Side-chain substitutions in an antibody Fv designed against an RNA polymerase alpha domain protein

The target was a protein from Leptolyngbyales containing an RNA polymerase alpha subunit C-terminal domain. Its site combined a polar loop with neighbouring helices bearing acidic and hydrophobic side chains.

Target sequence: MNNPVHPLLQTTAIEALELSMQAHGFLKRSQIHTIADLLNYTQEDLRILDPSSAHEVITALHERLGIALPQAAGDLDDQMA

Starting Fv: VH: QVQLQESGPGLVKPSETLSLTCTVSGFSVSGYSWHWVRQAPGKGLEWLGVIFVSGETKYNTPFTSRLTISVDTSKNQFSLKLSSVTAADTAVYYCARDRAGGLDHWGQGTLVTVSS VL: EIVLTQSPDFQSVTPKEKVTITCRASQSIGSILHWYQQKPDQSPKLLIKHASALESGIPSRFSGSGSGTDFTLTINSLEAEDAATYYCQQLIDGPSTFGQGTKLEIK

Predicted complex (target, then binder):
């Protein structure tokens, strides 16, 4: 079952994570502009896309917003069932 | 089960507007970005545009003046309108879900023919 | 606009052989490249995302590699059902683009 993205997250920009220029640039290049966009990614996705920025992004999302991304795509499928 | 289904007229007259709807089942339309891709007979895939979770859209350059992509959350659908069509717009049109950059689910495709 | 150029356009291959398809981007796209398979009269199917991450349900004979501008899709011991057209796609700098496709046929 899929739930709608919380409306606030649809409009919350990734600037709320206060990332370094490198990590911020990584997200923008990946067309990740809002927290809602970022929530469609797993930790594994981020590590493949940019190994040097992934930890910073994962940590900032957890520490600043209290959100933990799934480790891998299989975890998302289990939750959706 | 995630499913996407394109629907709309299979025949459109030149100069008119091609209008398609993608009905999404198995998850909410508001949680993902959504793409339209087309394929002219015997040709490769052509990306048309995307609507992001934010509602912001981005369109392929040749289509910026003619293409509109929108979402109807109450019906769990998103749609495409392509105005001023010509025979060159004859193609199979696909809707697709964007999950982390990959288009991981596609509709079956619907052929739209532009002809007098 | 980022142009993706695939090679070869067409390849006739023998079952059990190793097949290599390349995709070259006109500028660096990091690892933001995806591979799709399209069989005749079917919708495209995502095989690999982020250059190297194999999608769930895709046979392990498929693999992807590369970053920056040069990317490779490999089929390790080709099966008859792998006859299809293969496309690469990038979505780093709008608009998104697809490669022109590589058609594989069985000898």
């Amino acid at each position: 079952m899929n739930n709608p993205v919380h409306p606030l997250l649809q409009t919350t920009a990734i600037e709320a994570l206060e990332l370094s220029m490198q990590a911020h640039g990584f997200l923008k290049r990946s067309q990740i502009h809002t927290i809602a966009d970022l929530l469609n990614y797993t930790q594994e996705d981020l590590r493949i896309l940019d190994p040097s920025s992934a930890h910073e992004v994962i940590t900032a999302l957890h520490e600043r917003l209290g959100i933990a991304l799934p480790q891998a795509a299989g975890d998302l499928d289990d939750q959706m069932a | 089960q995630v499913q996407l289904q394109e629907s709309g007229p299979g025949l459109v007259k030149p100069s008119e507007t091609l209008s398609l709807t993608c009905t999404v089942s198995g998850f909410s339309v508001s949680g993902y970005s959504w793409h339209w891709v087309r394929q002219a007979p015997g040709k490769g895939l052509e990306w048309l545009g995307v609507i992001f979770v934010s509602g912001e859209t981005k369109y392929n350059t040749p289509f910026t003046s003619r293409l509109t992509i929108s979402v109807d959350t109450s019906k769990n659908q998103f749609s495409l309108k392509l105005s001023s069509v010509t025979a060159a717009d004859t193609a199979v049109y696909y809707c697709a879900r964007d999950r982390a950059g990959g288009l991981d689910h596609w509709g079956q495709g619907t052929l739209v023919t532009v002809s007098s | 606009e980022i142009v993706l150029t695939q090679s070869p356009d067409f390849q006739s291959v023998t079952p059990k052989e190793k097949v290599t398809i390349t995709c070259r981007a006109s500028q660096s796209i990091g690892s933001i490249l995806h591979w799709y398979q399209q069989k005749p009269d079917q919708s495209p199917k995502l095989l690999i995302k982020h250059a190297s991450a194999l999608e769930s349900g895709i046979p392990s004979r498929f693999s992807g590699s590369g970053s920056g501008t040069d990317f490779t899709l490999t089929i390790n011991s080709l099966e008859a059902e792998d006859a299809a057209t293969y496309y690469c796609q990038q979505l780093i700098d709008g608009p998104s683009t697809f490669g022109q496709g590589t058609k594989l046929e069985i000898k």

Residues are numbered sequentially along each chain; antibody residues carry the prefix VH or VL, and unprefixed residues belong to the target. All structures and outcomes were computational predictions, and none was measured.

In the starting model, VH F52, VH K58, VL I32 and VL I92 gathered around target residues R29 to Q31. VH G31 and VH Y32 met N40, VH A100 rested on Y41, and VL K49 and VL H50 engaged D45. This Fv was the initial working design.

Variant 1 carried VH K58Y, replacing a CDR-H2 lysine that hydrogen-bonded to Q31. Upon this substitution, the complex was predicted to form far less readily. No reliable binding arrangement emerged, suggesting that a rigid ring could not stand in for the flexible, charged lysine.

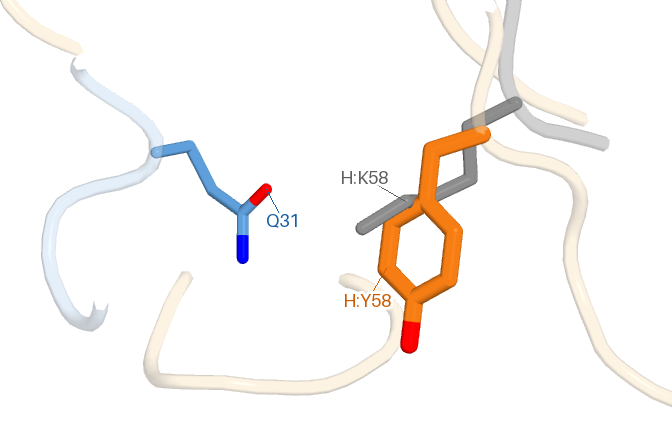
VH K58Y is shown near Q31, with the old side chain gray, the new one orange and the target's residues blue. Here and below, any dashes link polar atoms that lie close in one sampled model; the discussion ignores those that don't recur across predictions.

Variant 2 made VL D93T in CDR-L3, where the aspartate only grazed Q31. Grafting it onto the working design loosened the modelled grip. The Fv could no longer be placed with confidence, a result that so faint an original contact did not explain.

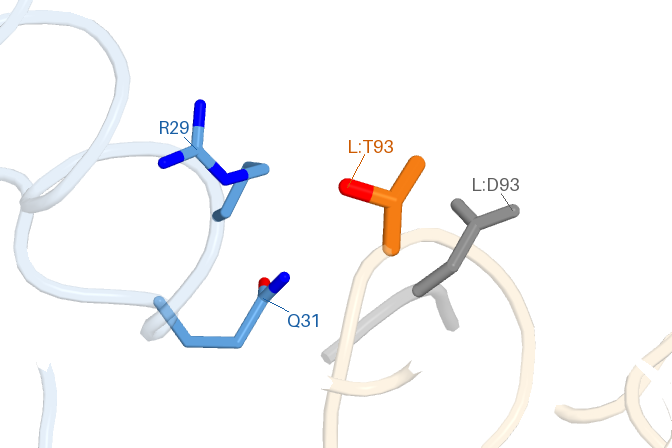
VL D93T is shown with R29 and Q31.

Variant 3 introduced VL S31K in CDR-L1, where serine scarcely reached I48 and L49. Carrying it, the Fv was predicted to be a far stronger binder, and it became the working design. The lysine lay against I48, probably because its long hydrocarbon stem could cover a hydrophobic surface too distant for serine.

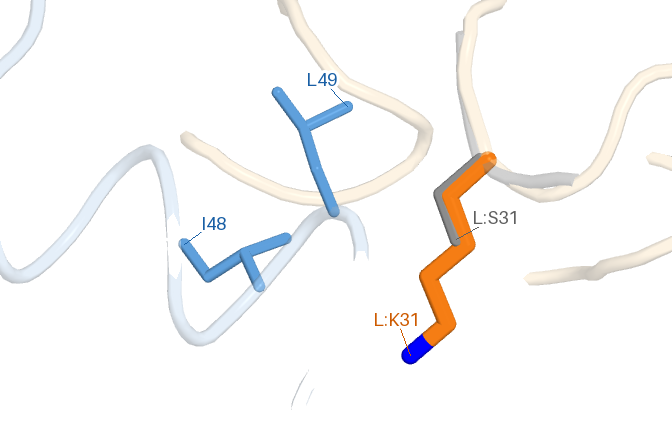
VL S31K is shown with I48 and L49.

Variant 4 combined VH S28H, VH G101L and VL I92W. The serine had no persistent contact, the glycine brushed Y41, and the isoleucine rested on R29 while its backbone bonded to Q31. With these substitutions, the computed complex formed far less readily. Its geometry was uncertain; added bulk may have crowded the interface, but no single change could be blamed.

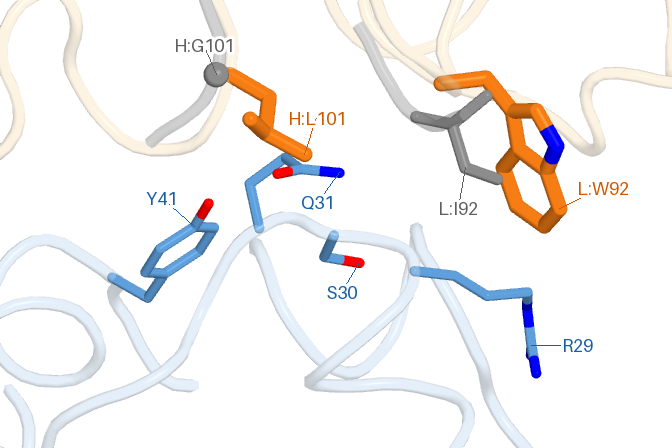
VL I92W and VH G101L are shown with R29, S30, Q31 and Y41.

Variant 5 joined VH S33H, VH V53I and VH K58Y. In the working design, the serine grazed D37, the valine lay against Q10 and A36, and the lysine just reached Q31. Adding the set greatly loosened the predicted grip. Histidine packed against D37 and hydrogen-bonded to it, isoleucine kept the valine's partners, and tyrosine found no lasting contact. VH K58Y, damaging alone, was the likeliest cause.

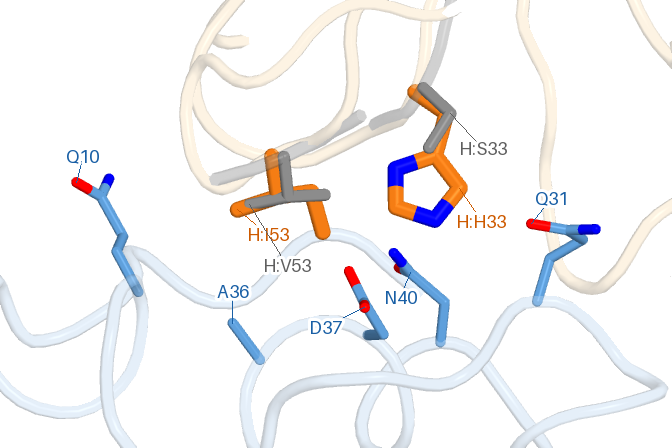
VH V53I and VH S33H are shown with Q10, Q31, A36, D37 and N40.

Variant 6 contained VH R99L, VH A100I and VL H50N. The arginine had formed a salt bridge with D77, the alanine had touched Y41, and the histidine had covered D45 and L49. This Fv was expected to be a far weaker binder. It docked differently, with leucine on L8, asparagine on E18, and isoleucine among A16, L17, R64 and L65. The move suggested that the replaced residues had together helped to locate the original site.

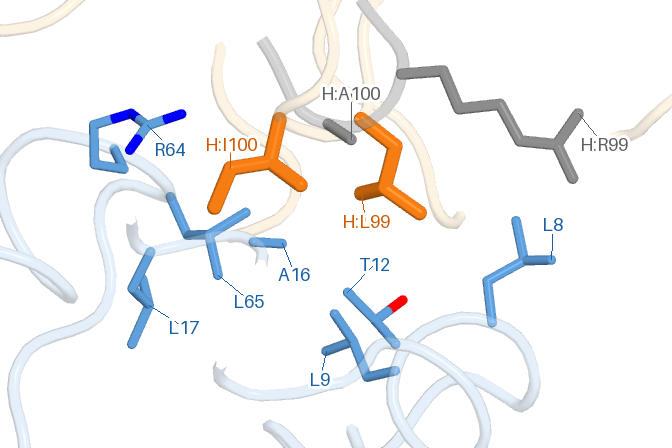
VH A100I and VH R99L are shown near L8, A16, L17, R64 and L65, with the earlier Fv superimposed on the variant's pose.

Variant 7 brought together VH Y32A, VH F52S and VL H50Y, whose original rings contacted N40, Q31 and H33, and D45 and L49, respectively. Upon these changes, the complex was predicted to form much less readily. No dependable pose was found. Removing the VH rings or enlarging the VL ring could each have spoiled the fit.

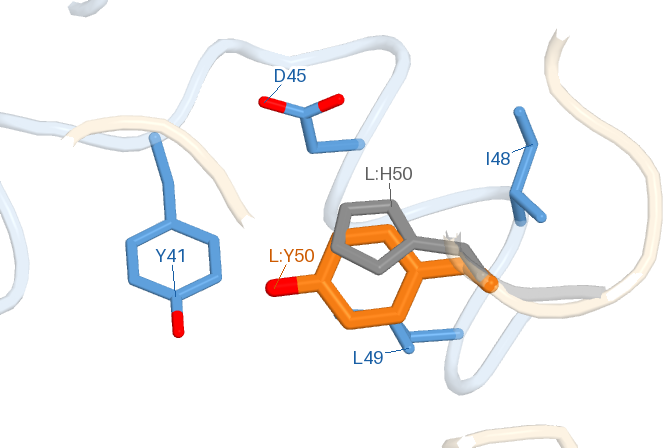
VL H50Y is shown with Y41, D45, I48 and L49, with the variant superimposed on the earlier design's pose.

Variant 8 made VL L91N in CDR-L3, where leucine lightly touched R29 and Q31. Grafting it onto the working design improved the modelled grip, and it was carried forward alongside VL S31K. The asparagine hydrogen-bonded to Q31, and nearby VL D93 settled against R29. A polar side chain apparently suited this polar stretch better than a hydrocarbon did.

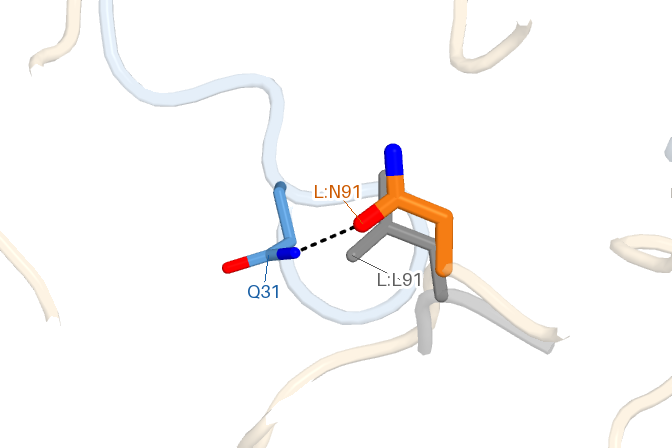
VL L91N is shown with Q31.

Variant 9 carried VH Y32F, removing the hydroxyl from a CDR-H1 ring that lay against N40. The Fv was predicted to bind about as well as the working design, which was retained. Phenylalanine made the same contact, so the ring seemed sufficient in this background.

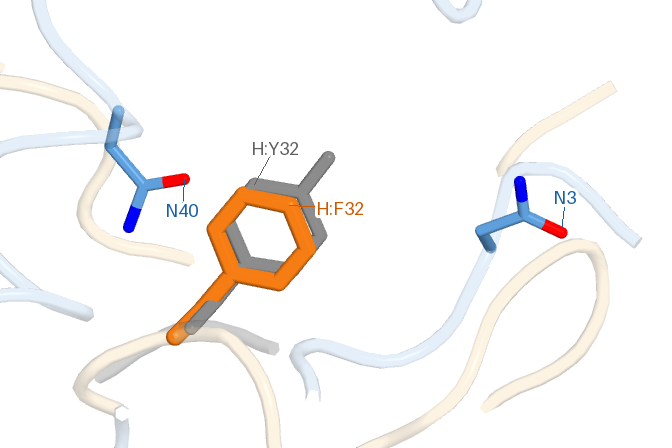
VH Y32F is shown with N3 and N40.

Variant 10 introduced VH F52I in CDR-H2, where phenylalanine pressed against Q31. Upon this substitution, the modelled complex formed less readily. Isoleucine only skimmed H33, although VL D93 gained contact with Q31. The shorter, branched side chain probably could not reproduce the broad face of the ring.

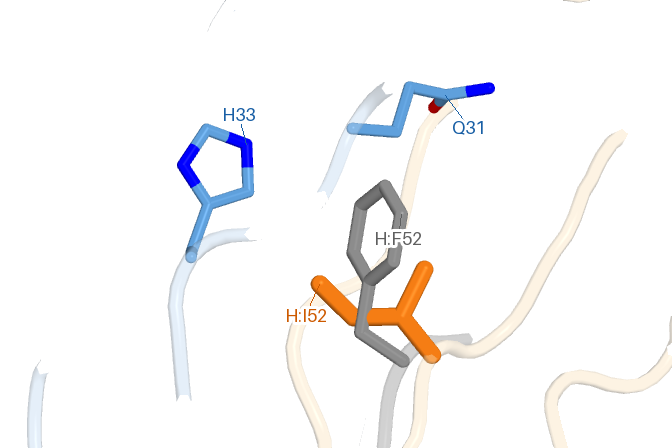
VH F52I is shown with Q31 and H33.

Variant 11 made VH S30K at a CDR-H1 position in marginal contact with Q10. Adding it left the predicted grip essentially unchanged, and it was not kept. Lysine touched Q10 just as faintly, consistent with a tolerant position at the rim of the interface.

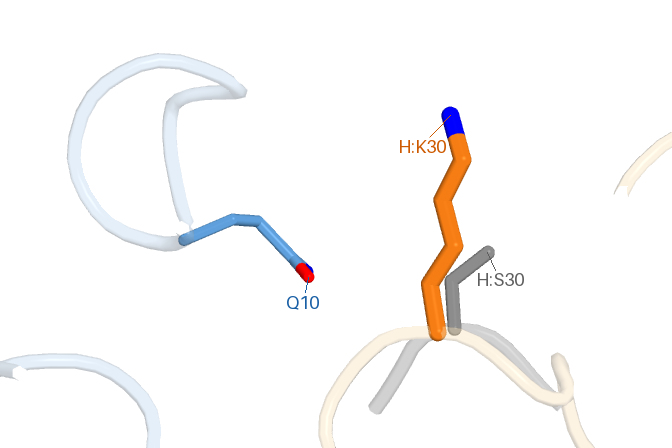
VH S30K is shown with Q10.

Variant 12 combined VH S54N, VH K58Y and VL I29V. The serine had grazed Q10 and T34, the lysine had hydrogen-bonded to Q31, and the isoleucine had brushed R29. Carrying these changes, the Fv was expected to be a weaker binder. The new asparagine packed against T34 and valine still brushed R29, but Q31 lost its hydrogen bonds to both VH position 58 and VL N91. Disruption around Q31 was a plausible cause.

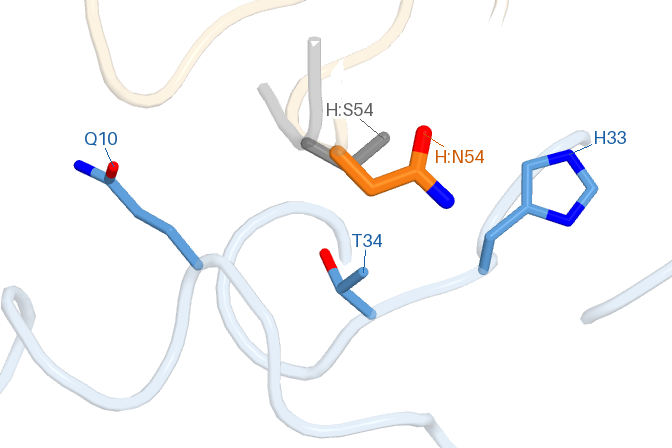
VH S54N is shown with Q10, H33 and T34.

Variant 13 contained VH G26Q, VH S33K and VL S28Y. VH G26 had lightly touched M1 and A81, VH S33 had grazed D37, and the backbone of VL S28 had bonded to R29. With these substitutions, the complex was predicted to form more readily, and all three entered the working design.

The lysine hydrogen-bonded to the backbone of Q31, whereas the glutamine merely brushed M80 and the tyrosine had no stable partner. VL I92 lost its backbone bond to Q31, but the VH S28 backbone and VH Y32 gained hydrogen bonds to the backbone of Q79, in the target's C-terminal tail. Either the lysine's reach or the tail contacts could have helped, and the individual contributions remained unresolved.

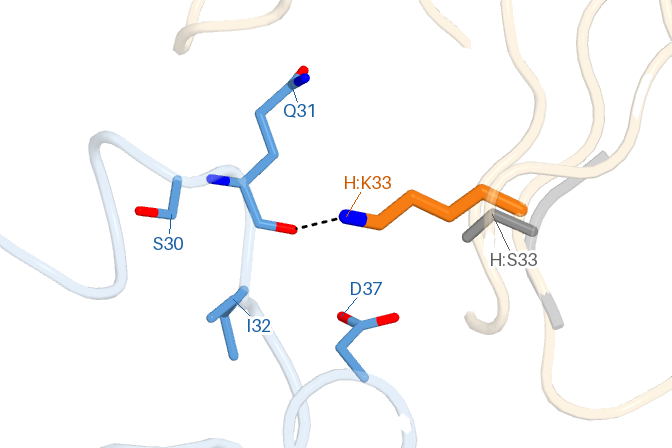
VH S33K is shown with S30, Q31, I32 and D37.

Variant 14 restored starting residues through VH Q26G, VH K33S and VL N91L. The glutamine had skimmed M80, while the lysine and asparagine had both bonded to Q31. Grafting these changes onto the working design greatly loosened the computed grip. Serine and leucine made only faint contacts, and the bonds to Q79 disappeared, although VL I92 regained its backbone bond. This supported a joint role for the polar contacts at Q31 and the tail.

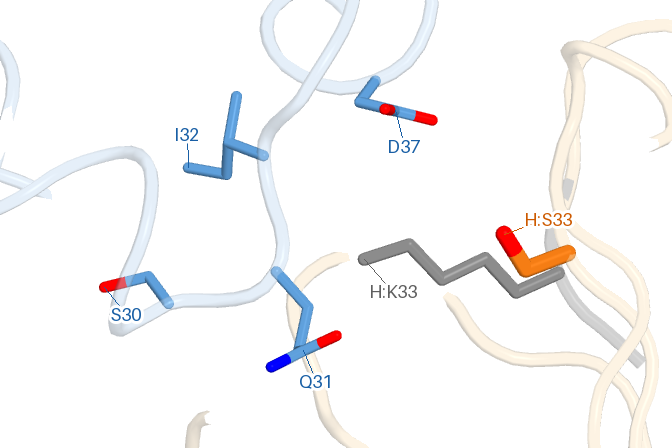
VH K33S is shown with S30, Q31, I32 and D37.

Variant 15 made VL N91K, replacing the asparagine that held Q31 through both backbone and side chain. Carrying it, the Fv was predicted to bind much like the working design, which stayed in place. Lysine only grazed R29 and Q31, and tail contacts were lost, but VH K33 formed a salt bridge with D37, VH V53 packed against D37, and the VH G101 backbone bonded to Y41. These gains may have compensated, making the asparagine's particular bonds replaceable.

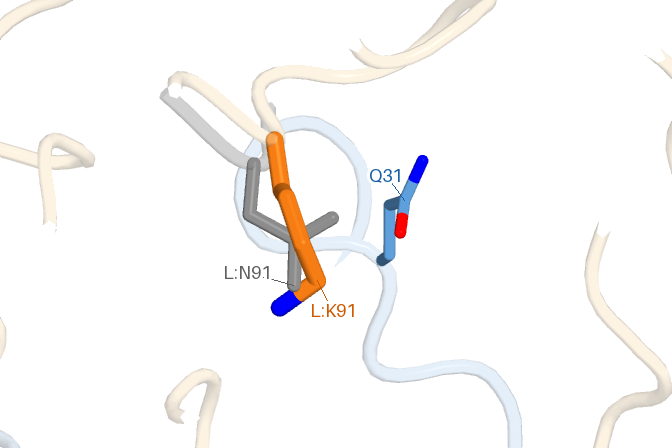
VL N91K is shown with Q31.

Variant 16 joined VH K33H, VH F52L and VL K31L. The original residues had, respectively, bonded to the Q31 backbone, covered Q31 and H33, and rested on I48. Upon these substitutions, the modelled complex formed far less readily. Histidine preserved the bond and VL L31 contacted I48 and L49, yet VH L52 scarcely reached its partners, the Fv shifted, and contacts with D78 and Q79 were lost. Loss of the ring probably contributed, as in variant 10, and so might the removal of positive charge facing an acidic target.

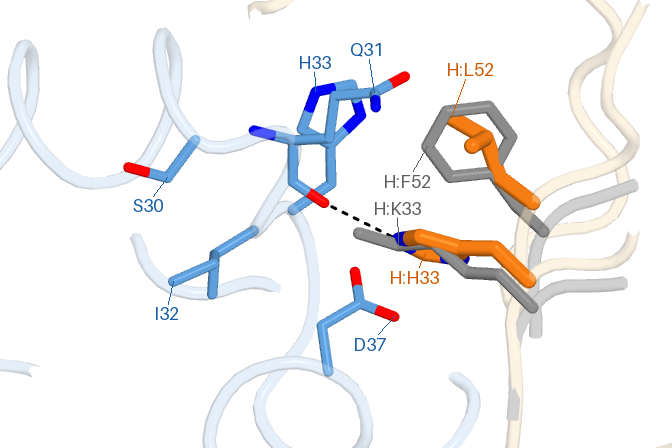
VH K33H and VH F52L are shown with S30, Q31, I32, H33 and D37.

Variant 17 combined VH S30Y, VH G31S and VH A100I. The serine had brushed Q10 and Q79, the glycine backbone had bonded to N40, and the alanine had rested on Y41. Adding the set loosened the predicted grip. Tyrosine packed against Q10 and isoleucine against N40 and Y41, but the glycine's bond was lost, as were CDR-H1 contacts with D78 and Q79. The larger side chains may have gained packing at the expense of close backbone approach.

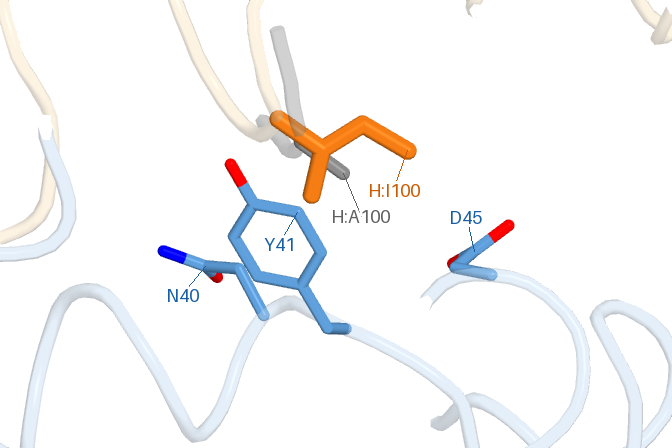
VH A100I is shown with N40, Y41 and D45.

The best design overall was variant 13, which differed from the start by VH G26Q, VH S33K, VL S28Y, VL S31K and VL L91N. It was predicted to bind far better than the starting Fv, and its interface was modelled with confidence.

Final Fv: VH: QVQLQESGPGLVKPSETLSLTCTVSQFSVSGYKWHWVRQAPGKGLEWLGVIFVSGETKYNTPFTSRLTISVDTSKNQFSLKLSSVTAADTAVYYCARDRAGGLDHWGQGTLVTVSS VL: EIVLTQSPDFQSVTPKEKVTITCRASQYIGKILHWYQQKPDQSPKLLIKHASALESGIPSRFSGSGSGTDFTLTINSLEAEDAATYYCQQNIDGPSTFGQGTKLEIK

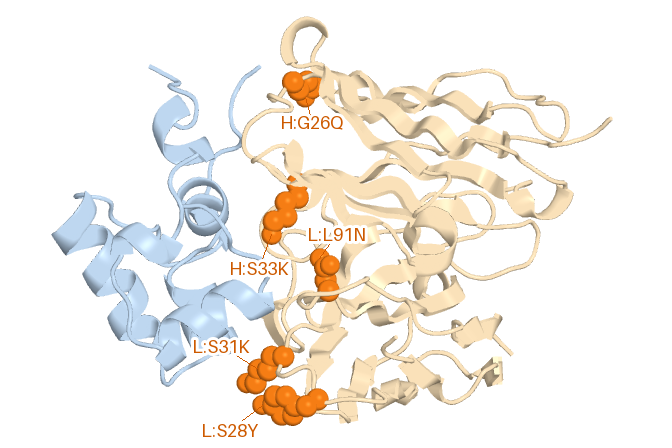
The whole final complex is shown with the target pale blue, the Fv pale orange and the side chains that differ from the start as orange spheres.

Taken together, the predictions favored a binder that surrounded Q31 with polar groups and an aromatic face: lysine at VH 58, phenylalanine at VH 52, and asparagine or lysine in preference to leucine at VL 91. Aspartate was preferred to threonine at VL 93, beside R29, while lysine at VH 33 was supported only in combination with other changes. Along the helix bearing D45 and I48, the predictions strongly favored lysine over serine at VL 31, next to the salt bridge from VL K49 and the packing of VL H50. In the best model, small residues at VH 31 and VH 100 and a ring at VH 32 met N40 and Y41, while CDR-H1 held the tail and VH R97 and VH R99 paired with its acidic D78.

The predictions argued against tyrosine at VH 58 and against aliphatic replacements for VH F52. Less certainly, because those changes came in groups, they also disfavored added bulk at VH 31, VH 100, VH 101 and VL 92, and the replacement of VH R99 or VL H50. Extra packing was generally not favored when it came at the cost of the polar contacts around Q31, N40 and the tail.